# Fitting a helical minibinder to a C1 family peptidase

How does a helix get a grip on a surface made largely of loops, where aromatic rings and sulfur-containing side chains lie among polar groups? Covering the greasy parts is favorable, but any polar group covered along with them loses its water and needs a new partner. That was the problem posed by our target, a C1 family peptidase from Gammaproteobacteria.

Here is the target: MIRAQVTIPMNPRDQGNRGACVAFSLAGIKGNLSNHLLSPEYAYLATVHRSPTWTPNAGLDVRIAIAATATGLPEDHHYPYQQNEPGHPLPPLPSGFTLHGPNLILLAADLDKIKQWLDLGRPVGVLVSTTQSFMCPIEGVVKFETNVFPGRHAVVIVGYGHDESGTAHYLICNSWGVSWGVNGHAWVPHTYLTTHASCIYGADR

And here is the starting minibinder, 73 residues long: MEELIEEAERTVDLEEGLIKEIKKDIEKIKKLPKGSKKRELLIARLKKVVFWLEQLVEHLQKTVDKMEEAEEQ

Predicted starting complex, target first:
Amino acid sequence: MIRAQVTIPMNPRDQGNRGACVAFSLAGIKGNLSNHLLSPEYAYLATVHRSPTWTPNAGLDVRIAIAATATGLPEDHHYPYQQNEPGHPLPPLPSGFTLHGPNLILLAADLDKIKQWLDLGRPVGVLVSTTQSFMCPIEGVVKFETNVFPGRHAVVIVGYGHDESGTAHYLICNSWGVSWGVNGHAWVPHTYLTTHASCIYGADR
Amino acid sequence: MEELIEEAERTVDLEEGLIKEIKKDIEKIKKLPKGSKKRELLIARLKKVVFWLEQLVEHLQKTVDKMEEAEEQ
């Protein structure tokens, strides 16, 4: 049993079968900090417009995505999420609505920095490799494993706590719908992050 | 070549893991009432696990294609 020390409420969303995890993580973080439901579709399209090597289902470069969304995102209802990737020619990036959410910075993965941001009420984006236990967490807890699936996945860290042995765990809000983990959330042990996380991102202010 | 064989073996191991989860989910679904919320969530989870399995099969195919190319050189 994990005893939570910090939790930040976040409603999980569902990216479907698109390579949109980075867009959902940005919309989640910025949305939480601005108290709005923000558009991952806008985040996606803005990033694609800046991505000369992008092809459908290739996923997004997190560095480009952070830059493309630096001034914020519109509310989701202004630009709702689509089931399919954008086609060619790409639609123009829409305008004429208020953009919300702070700029984010990208750092090397660092557990101390993650805790610092969480203690300030700031959700933390993280780019991770995934494992079988990550795909199928038992009772909302991911077991540490070394064998990883190909590719990387972006999620949001929204809390931390400790198990009965004092082992630190971090709470993940995923974008694979409410059926993943427990209500779209799962705990990962600290060793998962030190081994499988490549970078983090969050609001520095 | 050896690296490609190892990658194929790794990929098959991951597929076997997902197939085990699929079997467990199917057994749980059999025991749950039709239309219950718990059954609906489990079916949604099963669909996602099947999607991930498809991704691994595509990866294995690409790995095998690379073995064929390497053998021709």

All structures were computed, and effects on binding were judged by a model's scoring of the interface rather than by experiment. The binder met the target with two helices, and a script made each variant by editing the best design so far.

## 1. F51V

We begin on binder helix 2, where F51 rested against the target's N17. With F51V, the modelled interface deteriorated sharply. The model could not place the variant with confidence, perhaps because valine was too short to cover the asparagine.

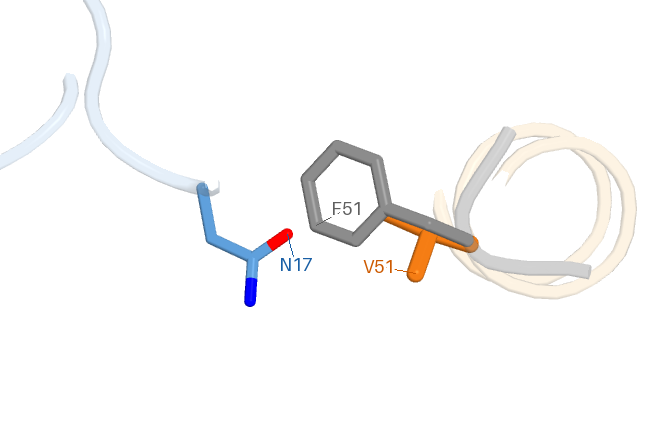
F51V beside target N17, with the old side chain in gray, the new one in orange and target residues in blue. Only one of the repeated predictions is pictured each time, with dashes for its possible hydrogen bonds; only those that persist from model to model count as bonds in the text.

## 2. A44Q + L56D

In the same helix, A44 grazed target S179, while L56 lay against target F149 and P150. A44Q + L56D was far inferior by the score. No reliable pose emerged. Putting a carboxylate against nonpolar rings was a plausible cost, although the glutamine may have contributed.

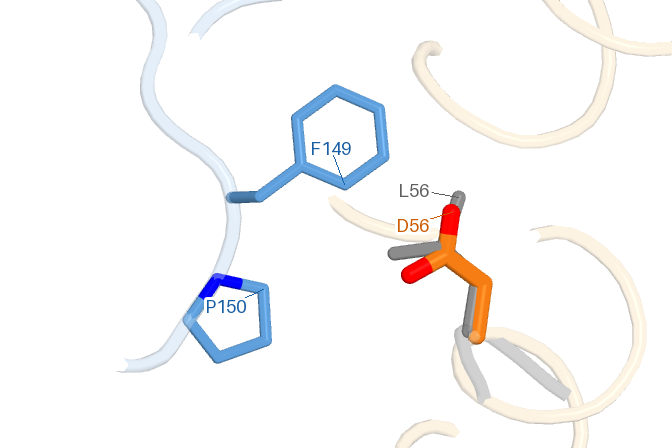
L56D near target F149 and P150, with the variant laid onto the earlier design's pose.

## 3. L14N + R45Y

This pair involved both binder helices: L14 touched target N147 and F149, and R45 touched target C136. The predicted effect of L14N + R45Y was strongly negative, and the binder's placement became uncertain. Lost hydrophobic cover on F149 could explain it, but neither edit was tried alone.

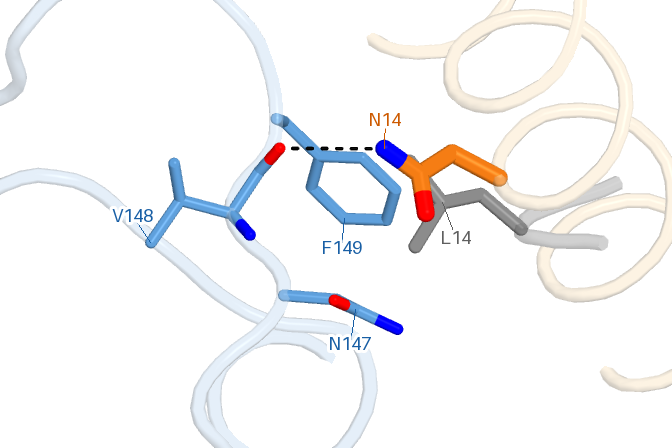
L14N with target N147, V148 and F149.

## 4. L14M + H59Y

Here binder L14, against target N147 and F149, became methionine, and binder H59, against target P150, became tyrosine. L14M + H59Y was predicted to bind much more weakly. Without a dependable structure, we could not tell whether the flexible chain or the larger ring was responsible.

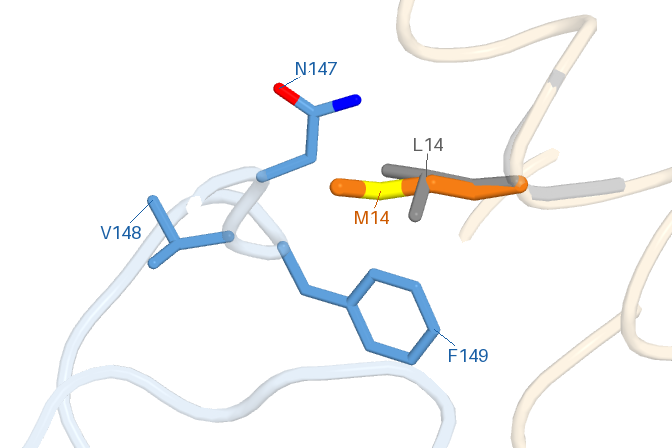
L14M with target N147, V148 and F149.

## 5. K48S + F51A

Binder K48 formed a salt bridge with target D14 and leaned on target W176, while binder F51 covered target N17. Under K48S + F51A, the modelled interface deteriorated severely. No convincing arrangement was found; presumably the two small side chains left too much of this patch uncovered.

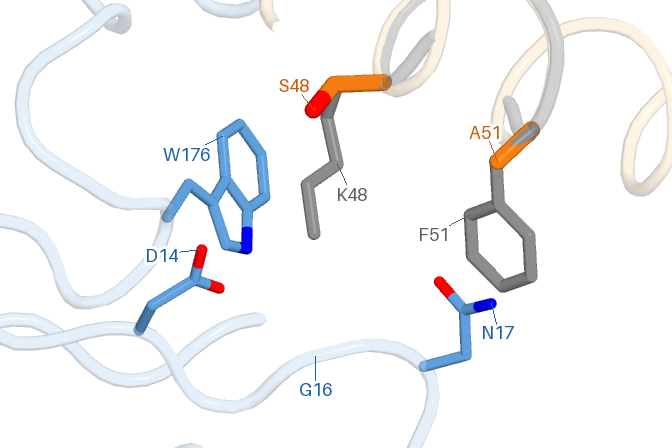
K48S + F51A laid onto the earlier design's pose, with target D14, G16, N17 and W176.

## 6. V49M

Binder V49, in helix 2, only brushed target C136. V49M had a strongly negative predicted effect. The pose was too uncertain to give contacts, though a long methionine may have been hard to accommodate where a compact, branched residue had sat.

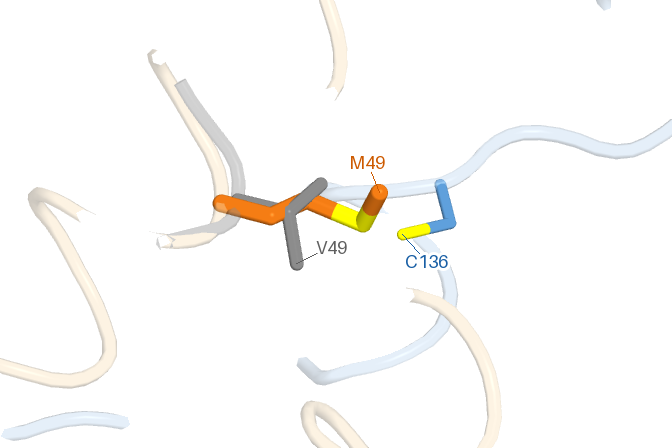
V49M beside target C136.

## 7. E21Y + L56M

On the binder, E21 of helix 1 met target C136, and L56 of helix 2 met target F149 and P150. By the score, E21Y + L56M was greatly inferior. The model settled on no clear binding mode, leaving the cause unresolved.

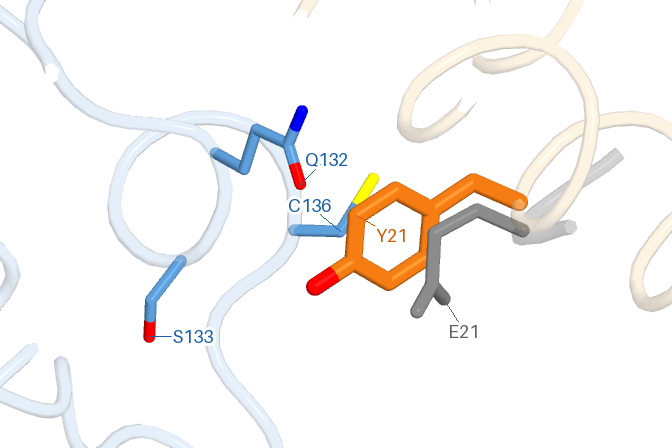
E21Y with target Q132, S133 and C136.

## 8. L14Y + L18F

Binder L14 and L18, a helical turn apart, shared target F149, with L14 also reaching target N147. L14Y + L18F made both aromatic and was predicted to bind far more weakly. It gave no trustworthy pose. Two added rings may have crowded the target's own.

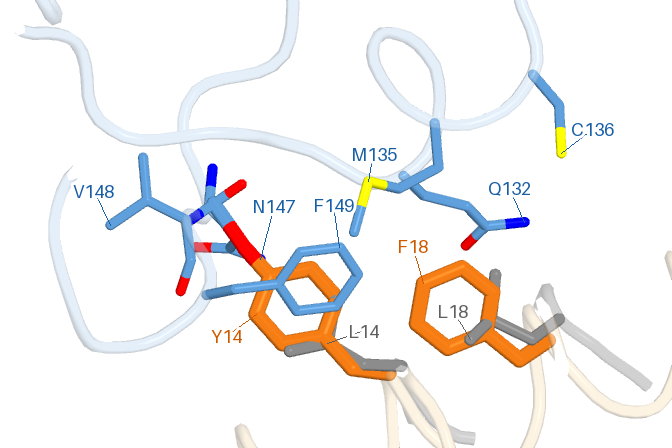
L14Y + L18F with target Q132, M135, C136, N147, V148 and F149.

## 9. F51Q

What about an amide facing an amide? F51Q put glutamine where the binder's phenyl ring had touched target N17. The predicted effect was heavily negative, and the complex was poorly defined. Together with the valine result, this suggested that a broad, rigid face mattered here.

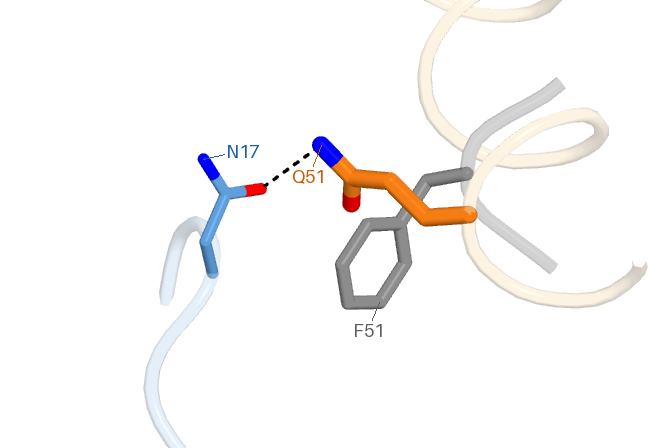
F51Q beside target N17.

## 10. V49I + W52F

Still in the starting design, V49 skimmed target C136, and W52 sat against target M135 and W176. With V49I + W52F, the modelled interface improved, and both edits were carried forward.

Binder I49 now made fuller contact with C136, and F52 kept both of the tryptophan's partners. Isoleucine adds a carbon while retaining valine's branching, which methionine lacks, so it may have filled a small gap neatly. The smaller ring at 52 may also have fitted more easily. Neither edit could be credited alone.

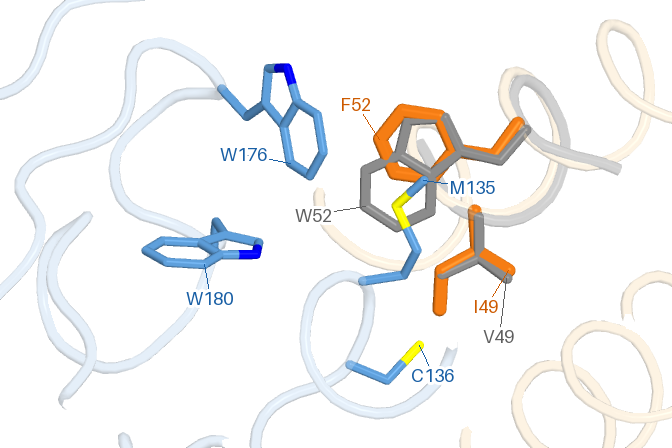
V49I + W52F with target M135, C136, W176 and W180.

## 11. K48N

K48N shortened and neutralized the binder lysine that paired with target D14 and lay along target W176. This variant was inferior by the score to the best design so far. Asparagine made a hydrogen bond to the W176 backbone, but that apparently did not repay the lost salt bridge and packing.

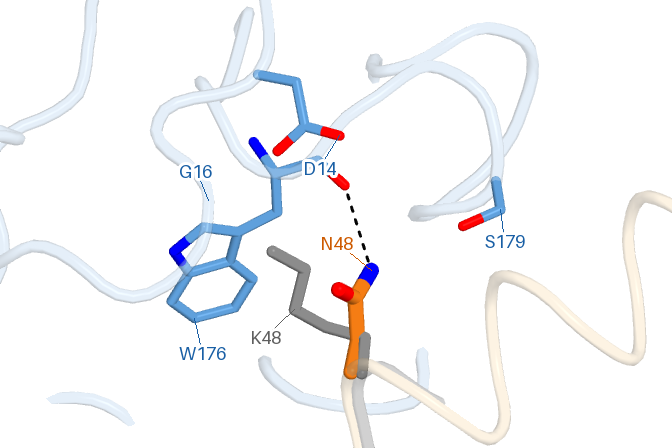
K48N with target D14, G16, W176 and S179.

## 12. F51W

F51W enlarged the binder's ring against target N17. It was predicted to bind more weakly. Tryptophan still rested on N17 and found no new partner, so the contacts did not explain the decline.

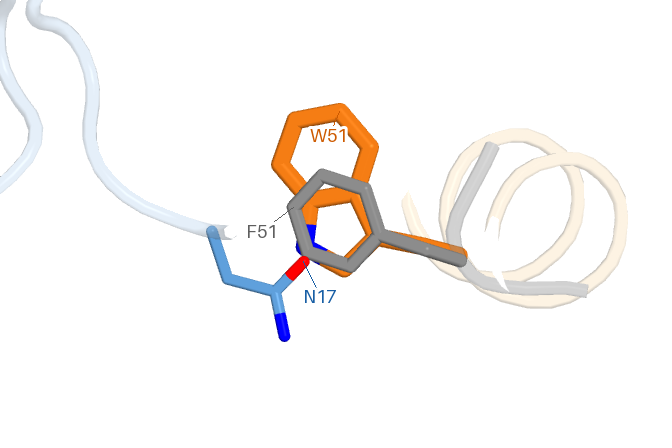
F51W beside target N17.

## 13. L41V + R45Q

Both of these helix 2 residues made only glancing contacts at this stage, L41 with target V178 and S179, and R45 with target C136 and S179. The modelled interface deteriorated greatly with L41V + R45Q, and the binder could no longer be placed reliably. Such light contacts hardly accounted for that; valine's lower helix propensity or the lost charge might have.

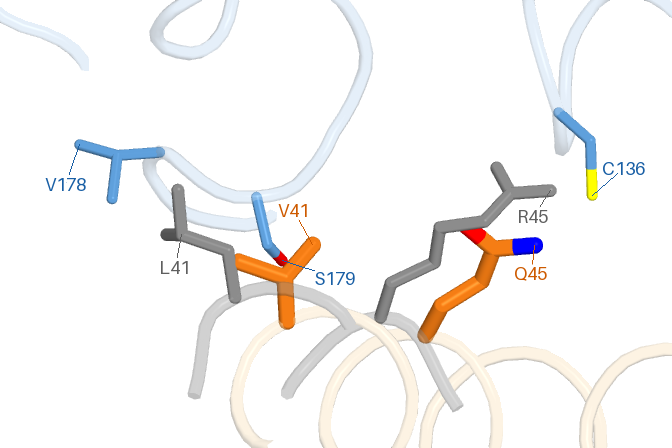
L41V + R45Q with target C136, V178 and S179.

## 14. R10K

Back on helix 1, binder R10 was hydrogen-bonded to target N147. R10K kept the positive charge, and its predicted effect was essentially neutral, so arginine stayed. Lysine touched N147 without the hydrogen bond, and binder L56 lost contact with target P150. Neither interaction seemed decisive.

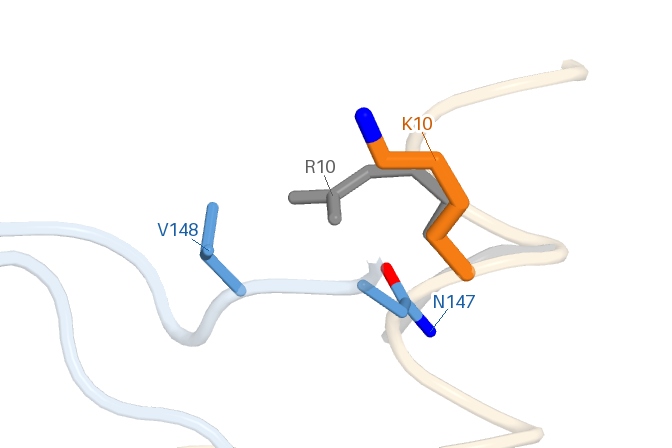
R10K with target N147 and V148.

## 15. K48R

K48R placed a guanidinium group where the binder's lysine engaged target D14 and W176. The variant was predicted to bind more tightly and became the best design so far.

Arginine gave up the salt bridge, yet lay against both target W176 and W180 and made hydrogen bonds to the W176 backbone and to target S179. Its long chain and flat, donor-rich tip probably suited this mix of rings and oxygen atoms, which a short asparagine could engage only in part.

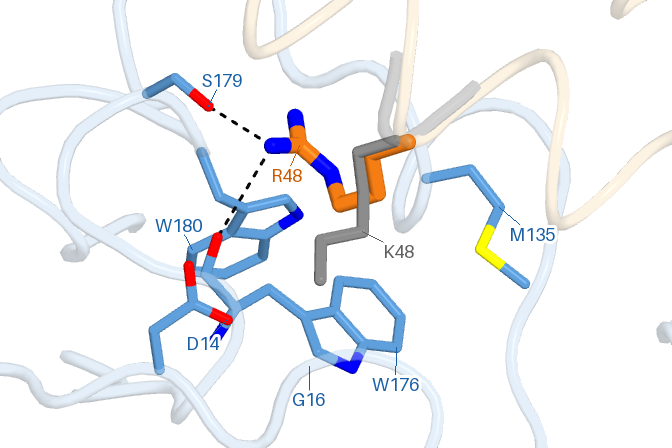
K48R with target D14, G16, M135, W176, S179 and W180.

## 16. L18F + F51Y

Binder L18 touched target F149, and binder F51 touched target N17. L18F + F51Y proved far inferior by the score. Yet F18 reached target Q132, M135 and C136 as well as F149, and Y51 added a hydrogen bond to the N17 backbone. The contacts gave no explanation, though the extra bulk may have strained the fit.

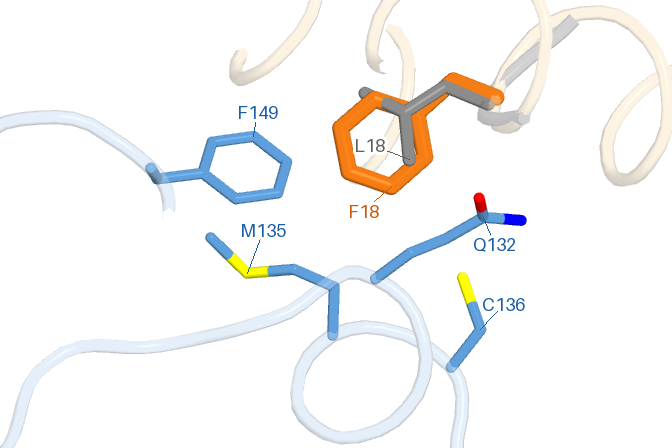
L18F with target Q132, M135, C136 and F149.

## 17. F51W

F51W again replaced the phenyl ring facing target N17, now with arginine at binder position 48. The predicted effect was negative. Tryptophan stayed against N17 and gained a hydrogen bond to it, but binder R48 traded target S179 and W180 for a salt bridge with target D14. That exchange may have added a cost, although tryptophan had also been disfavored alongside lysine.

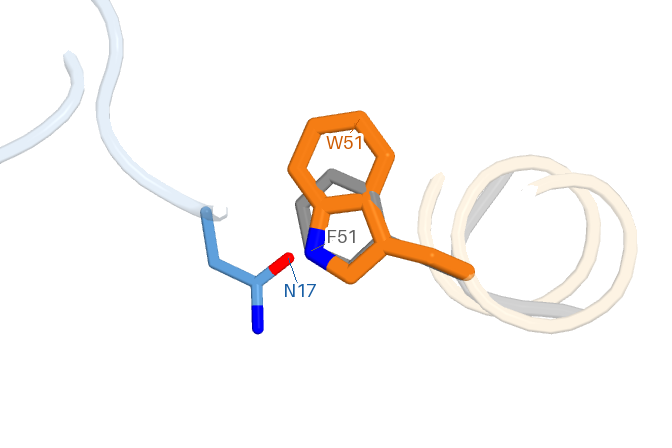
F51W shown with target N17.

## What this target wants from a binder

The best design overall carried V49I + W52F + K48R. It was far superior to the start by the score, and its interface was predicted with confidence.

Here is its sequence: MEELIEEAERTVDLEEGLIKEIKKDIEKIKKLPKGSKKRELLIARLKRIVFFLEQLVEHLQKTVDKMEEAEEQ

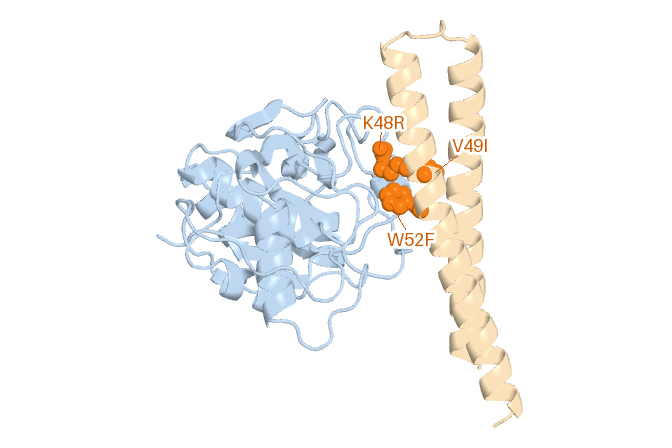
The whole final complex, with the target in pale blue, the binder in pale orange and the side chains changed by V49I + W52F + K48R as orange spheres.

So what should we take away? On binder helix 2, the predictions favored arginine at 48, reaching target W176, S179 and W180. They favored isoleucine at 49 and phenylalanine at 52 as a pair, covering target C136, M135 and W176. At binder position 51 they preferred phenylalanine against target N17, over smaller, polar and larger replacements.

Around target F149 and P150, the favored design kept leucines at 14, 18 and 56 and histidine at 59. It also kept E21, L41 and R45 by target C136 and S179. All of these were edited only in pairs, so their individual needs remained uncertain. The binder's G17 backbone bonded to target Q132, and binder position 10 accepted either arginine or lysine beside target N147.

The predictions argued against shortening the side chain at binder position 48 or putting methionine at 49 and, more tentatively, against polar or aromatic replacements for the leucines around target F149. They favored modest edits that preserved a side chain's character, and an extra contact or hydrogen bond was no guarantee of a better modelled interface.